Designing a minibinder for a DUF1566 domain-containing protein

The target is a DUF1566 domain-containing protein from Pseudomonadota.

Target sequence: MQQIRIPPLAEGEIYLCGLVNATGDVTHTILLPAEAEKRLSWPDAMEWAKSLNADLPTRAELVIAFEQHRSQFKEAAYWSNTPDADPEYAGWAWYQIFYDGKNDTSRGYELRARAVRRLTI

Starting binder sequence: ELHEVLRRVEERLRRSPDDPDQAAAELRAAIGELRRRGIRLGPEDIAELQRRFGSKSREVRRVLRALAQ

Predicted structure:
Amino acid sequence: MQQIRIPPLAEGEIYLCGLVNATGDVTHTILLPAEAEKRLSWPDAMEWAKSLNADLPTRAELVIAFEQHRSQFKEAAYWSNTPDADPEYAGWAWYQIFYDGKNDTSRGYELRARAVRRLTI
Amino acid sequence: ELHEVLRRVEERLRRSPDDPDQAAAELRAAIGELRRRGIRLGPEDIAELQRRFGSKSREVRRVLRALAQ
Repeated sequence: MQQIRIPPLAEGEIYLCGLVNATGDVTHTILLPAEAEKRLSWPDAMEWAKSLNADLPTRAELVIAFEQHRSQFKEAAYWSNTPDADPEYAGWAWYQIFYDGKNDTSRGYELRARAVRRLTI
Repeated sequence: ELHEVLRRVEERLRRSPDDPDQAAAELRAAIGELRRRGIRLGPEDIAELQRRFGSKSREVRRVLRALAQ
């Protein structure tokens, strides 16, 4: 049986997922213990994650987090790093609701943020 | 009458800012109350609602656009 090995984790880190691209590279996404101390606008949430040398999760990563790591998040909405692709909604970004699993985009909300780091092997 | 309804919606949203579904639900409830009282929303009222709430979410914007129909 072949086993997938995850990279070493620091204290408080949680392995979120591994995604394989079309060329076979694996990107491991690791959930950091940090959460923003208050709700933030999307630009401020992006800057907060950057200040940690980290990123916000992608929309896809937050869906995985809801399905497989729900207990690691508050029962609230969390920002992704994923902008709304519709030109009518420029400056809007996706968020994931952890009490019901719905998602949508917003520009006007201030929401929670958690940070991730990624490692491609 | 519209001013008071908007103030009430804003107050409830301020108390619970982290619940994106609550904004749409509160707005639907407020509109329903206005309709039951026979208070009709004009184009200027709809524009004000879009200004105040139109950036909250796609769902909220969709609710507001439905008022124009």

All structures and binding effects here are model predictions, and experiments might show something different.

1. The binder's Lys56, in helix 3, lies against target Tyr109 and hydrogen-bonds to target Ser106 through its backbone. What does K56A do to the starting design? Prediction: Affinity decreases, and the model cannot place the binder reliably. Alanine is probably too short to cover the tyrosine ring.

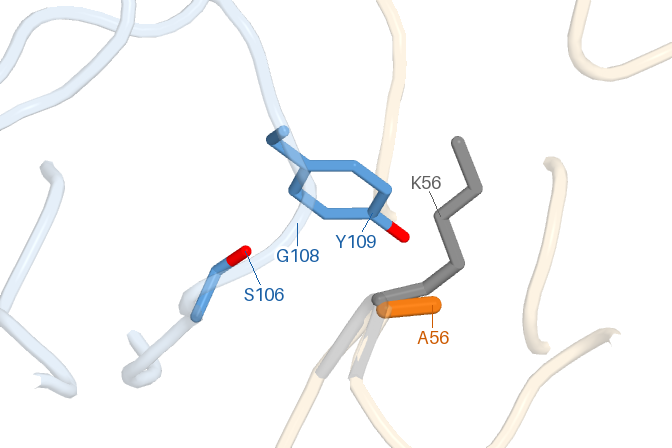
K56A beside target Ser106, Gly108 and Tyr109, with the old side chain gray, the new one orange and the target's residues blue. These views use one predicted model apiece and draw its polar contacts as dashes; the text counts only contacts that most of the models share.

2. In helix 4, binder Arg58 forms salt bridges with target Asp84 and Asp86, rests on Tyr89 and makes backbone hydrogen bonds to Asp104 and Thr105. What if R58S is combined with K56S, at the position beside target Tyr109? Prediction: Affinity decreases sharply, leaving the binding mode uncertain. Two short serines would give up both charge pairing and ring contact, though their separate costs are unknown.

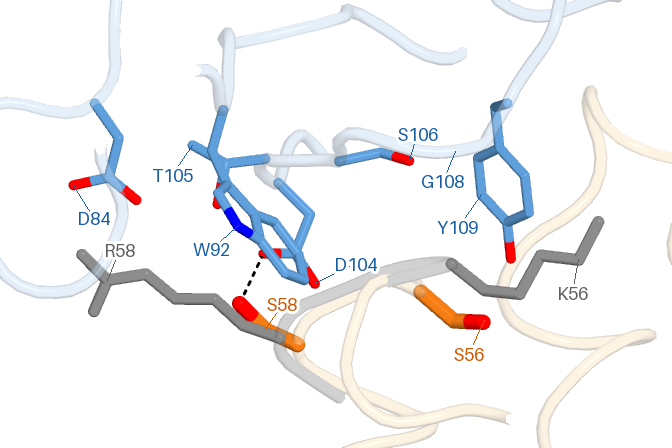
K56S and R58S with target Asp84, Trp92, Asp104, Ser106 and Tyr109.

3. Asp19, in a binder loop, touches target Tyr99 and hydrogen-bonds to it. How does D19S fare? Prediction: There is a large decrease in affinity, and no dependable complex emerges. Serine can form hydrogen bonds, but may not reach this partner.

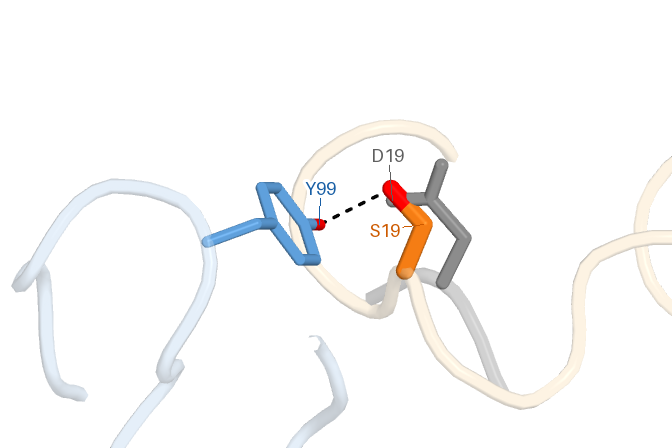
D19S near target Tyr99.

4. Binder Arg65, in helix 4, forms a salt bridge with target Glu88. What follows from M at this position, the mutation R65M? Prediction: Affinity decreases and the binder's placement becomes doubtful. Methionine is long but neutral, so the lost charge pair is the likely cause.

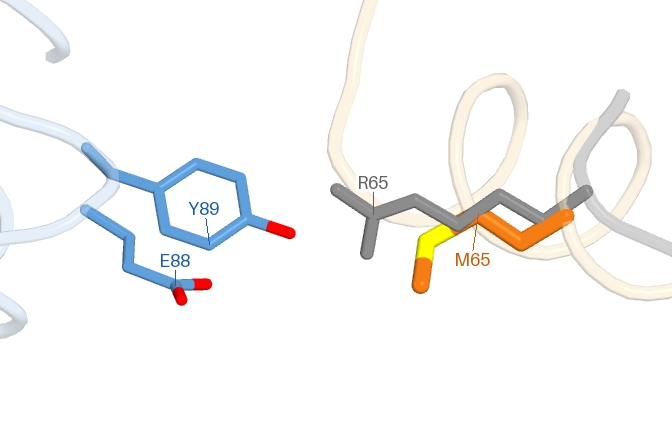
R65M near target Glu88 and Tyr89.

5. Two binder loop residues change next: Asp18, which pairs with target Arg39 and Arg112, and Ser57, which only grazes Trp92, Tyr95, Asp104, Thr105 and Tyr109. What do D18Y and S57M do together? Prediction: Affinity decreases steeply, with no trustworthy arrangement of the two chains. Tyrosine cannot form the salt bridges and methionine may crowd its neighbors, so either could be responsible.

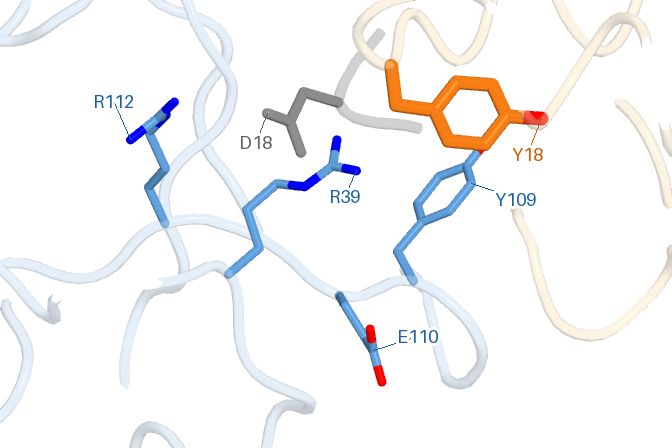
D18Y with target Arg39, Tyr109, Glu110 and Arg112.

6. Binder Pro20, in helix 2, nestles among target Ala77, Tyr95, Ile97 and Tyr109, with a backbone hydrogen bond to Tyr109. What is the effect of P20A? Prediction: Affinity decreases greatly, and the model does not settle on a complex. The proline ring probably both fills this hydrophobic patch and stiffens the start of the helix.

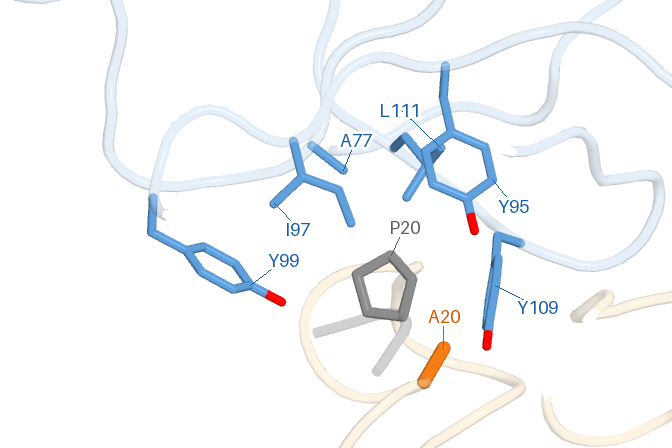
P20A, laid onto the earlier design's pose, among target Ala77, Tyr95, Ile97 and Tyr109.

7. What happens with R58M alone, at the binder arginine that pairs with target Asp84 and Asp86 and leans on Tyr89? Prediction: A large decrease in affinity follows, and the docking is unreliable. Methionine keeps much of the length, which suggests that the charged tip is what this acidic site needs.

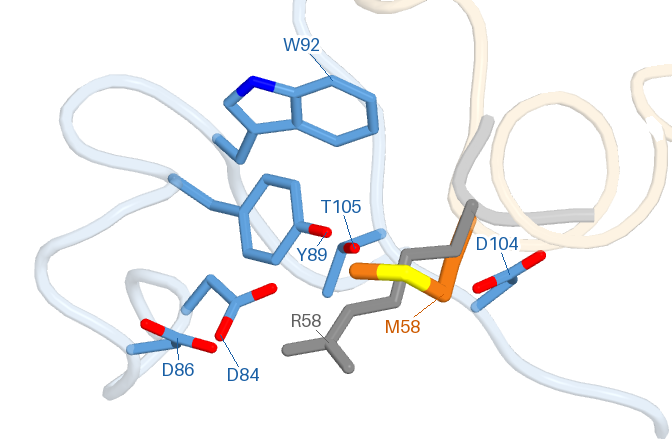
R58M with target Asp84, Asp86, Tyr89 and Trp92.

8. Binder Leu13, in helix 1, has no lasting target contact, while Asp21, in helix 2, pairs with target Lys102 but sits near the like charge of Asp100. How do L13V and D21E fare? Prediction: Affinity increases, and this design becomes the current lead. Glu21 keeps both charge interactions and now also lies against target Ile97 and Lys102, while Val13 makes no regular contact. Glutamate's extra carbon may help, but neither mutation is tested alone.

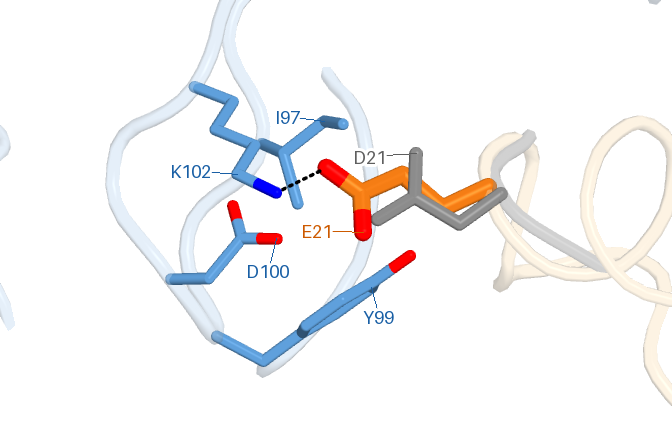
D21E with target Ile97, Tyr99, Asp100 and Lys102.

9. Binder Asp19 bonds to target Tyr99, and Val60, in helix 4, just brushes target Tyr109. What do D19N and V60A do to the current lead? Prediction: Affinity decreases sharply, and the binder has no well-defined position. Neutral asparagine may be a poorer partner for Tyr99, or the smaller alanine may loosen the binder's own helices.

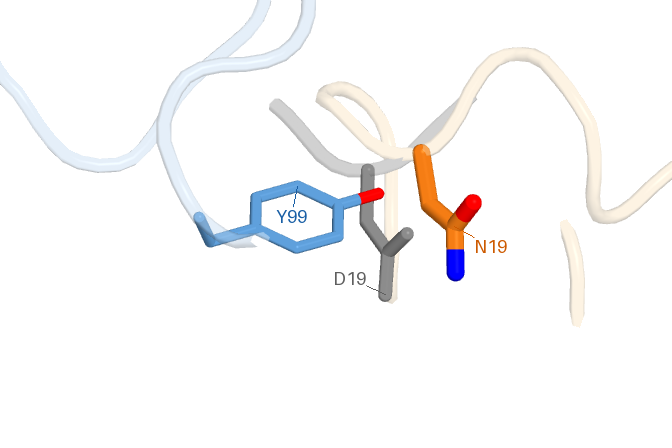
D19N near target Tyr99.

10. Binder Lys56 still lies against target Tyr109, its backbone bonded to Ser106. What about K56F? Prediction: Affinity increases, giving a new lead. Phe56 keeps both contacts, and its ring plausibly covers the tyrosine better than lysine or the small residues tried earlier. Elsewhere, binder Pro17 leaves target Arg39 for Tyr109 and gains a backbone hydrogen bond to Tyr95, Val13 gains one to Tyr109, and Asp18 loses both its salt bridges.

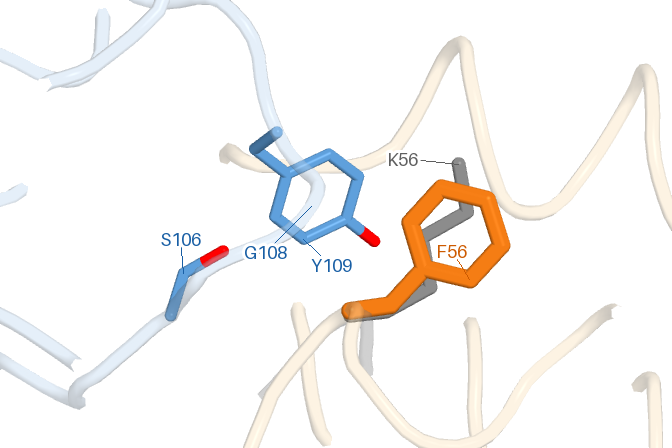
K56F beside target Ser106, Gly108 and Tyr109.

11. In the current lead, Arg7 in helix 1 has no stable target contact, and Glu59 in helix 4 only skims target Asp104. What comes of R7D with E59R? Prediction: Affinity increases, and both mutations are carried forward. Arg59 forms a salt bridge and a backbone hydrogen bond with Asp104, and also bonds to the backbone of target Asn103. Binder Asp18 regains target Arg39, while Pro17 and Arg61 lose hydrogen bonds to target Tyr95 and Glu88, respectively. Placing a positive charge beside Asp104 is the likeliest explanation, though Asp7 could contribute without touching the target.

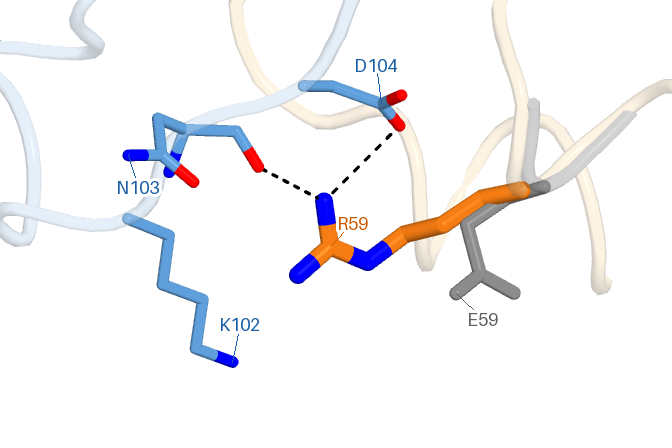
E59R with target Lys102, Asn103 and Asp104.

12. Pro17, in a binder loop, now rests on target Tyr109 and Leu111. What does P17Q change? Prediction: Affinity increases, so this design takes over as the current lead. Gln17 keeps both contacts and adds target Arg39, probably because the longer, flexible side chain spans more of the surface.

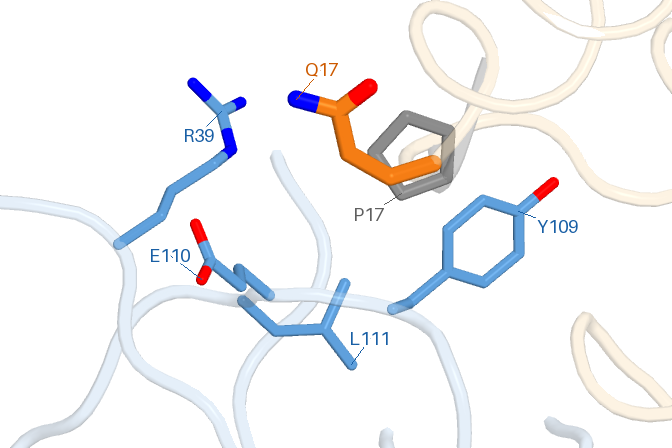
P17Q with target Arg39, Tyr109, Glu110 and Leu111.

13. Binder Arg58 still meets target Asp84, Asp86 and Tyr89 with its side chain, and Asp104 and Thr105 with its backbone. How does R58G fare? Prediction: Affinity decreases. Gly58 preserves the backbone hydrogen bonds but loses the salt bridges and the ring contact. As with methionine, the missing positive charge is a likely cause.

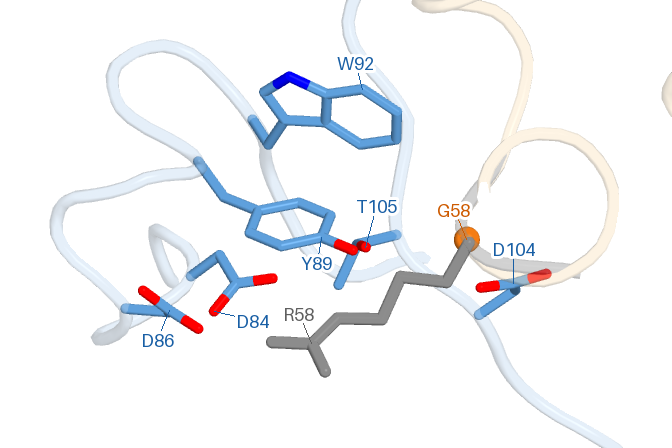
R58G with target Asp84, Asp86, Tyr89, Asp104 and Thr105.

14. Arg40, in a binder loop, makes no consistent contact with the target. What does the charge reversal R40E do? Prediction: Affinity is essentially unchanged, and the current lead stays. Glu40 also remains clear of the target, which probably explains why its charge matters little.

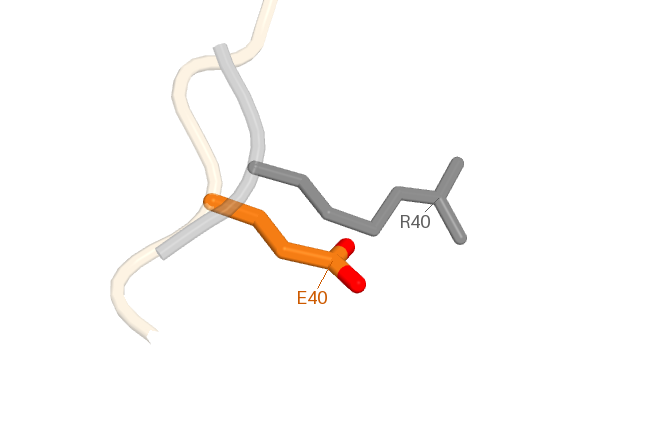
R40E, with no target residue close enough to be drawn.

15. In helix 4, binder Arg61 pairs with target Glu88 and lies across Tyr89 and Trp92. What is the effect of R61H? Prediction: Affinity holds about steady, and the mutation is not kept. His61 gives up Glu88 and Trp92 but stays against Tyr89 and hydrogen-bonds to it, which may offset the losses.

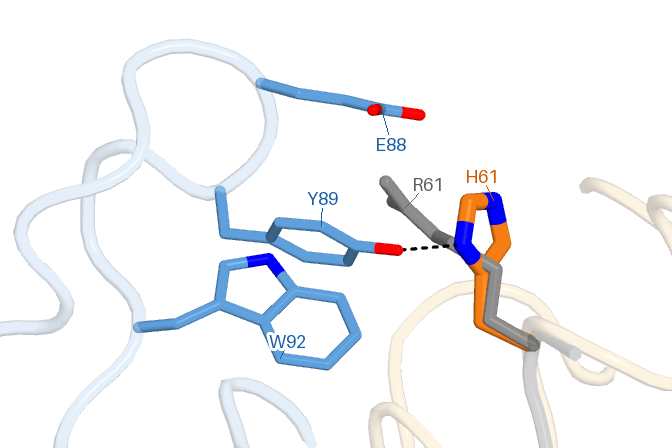
R61H with target Glu88, Tyr89 and Trp92.

16. What if D19S and R58G are combined, changing the binder residue bonded to target Tyr99 and the one paired with Asp84 and Asp86? Prediction: Affinity decreases. Ser19 no longer holds Tyr99, Gly58 keeps only its backbone bonds, and binder Glu21 moves near the like charge of target Asp100. Each mutation is unfavorable alone in an earlier design, so both may contribute.

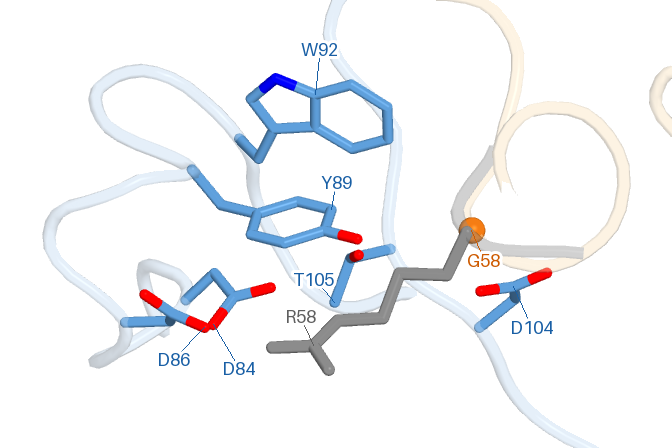
R58G with target Asp84, Asp86, Tyr89 and Trp92.

17. Binder Ser55, in helix 3, makes backbone-to-backbone hydrogen bonds with target Arg107 and Gly108. How does S55G fare alongside R58G, at the arginine facing target Asp84 and Asp86? Prediction: Affinity decreases relative to the current lead. Both glycines retain their backbone bonds. Losing the Arg58 side chain could account for the result, so the effect of S55G itself is unresolved.

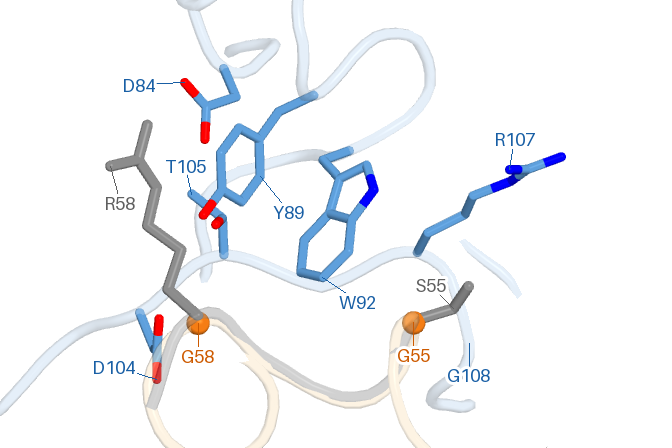
S55G and R58G with target Asp84, Tyr89, Asp104, Arg107 and Gly108.

The best design overall is design 12, which carries R7D, L13V, P17Q, D21E, K56F and E59R. Its predicted affinity is far higher than that of the starting design, and its interface is modelled with confidence.

Final binder sequence: ELHEVLDRVEERVRRSQDDPEQAAAELRAAIGELRRRGIRLGPEDIAELQRRFGSFSRRVRRVLRALAQ

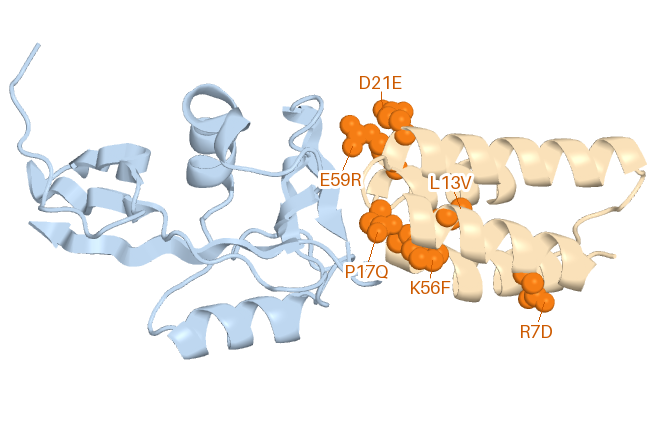
The whole final complex, with the target pale blue, the binder pale orange and the side chains that differ from the start as orange spheres.

What does this target want from a binder? The predictions favor positive side chains facing its acidic residues: binder Arg58 for target Asp84 and Asp86, Arg65 for Glu88 and, on the evidence of a paired mutation, Arg59 for Asp104. Position 61, against target Tyr89, accepts arginine or histidine. Backbone hydrogen bonds from binder positions 55, 56, 58 and 59 hold the target stretch from Asp104 to Gly108.

Around target Tyr109, the predictions favor an aromatic ring at binder position 56 and glutamine at 17, which also reaches target Arg39 and Leu111. They also favor keeping binder Asp19 for target Tyr99, Pro20 for Ile97 and, less certainly, Asp18 for Arg39. The changes they disfavor are small side chains at 56, serine at 19, alanine at 20 and loss of the positive charge at 58 or 65.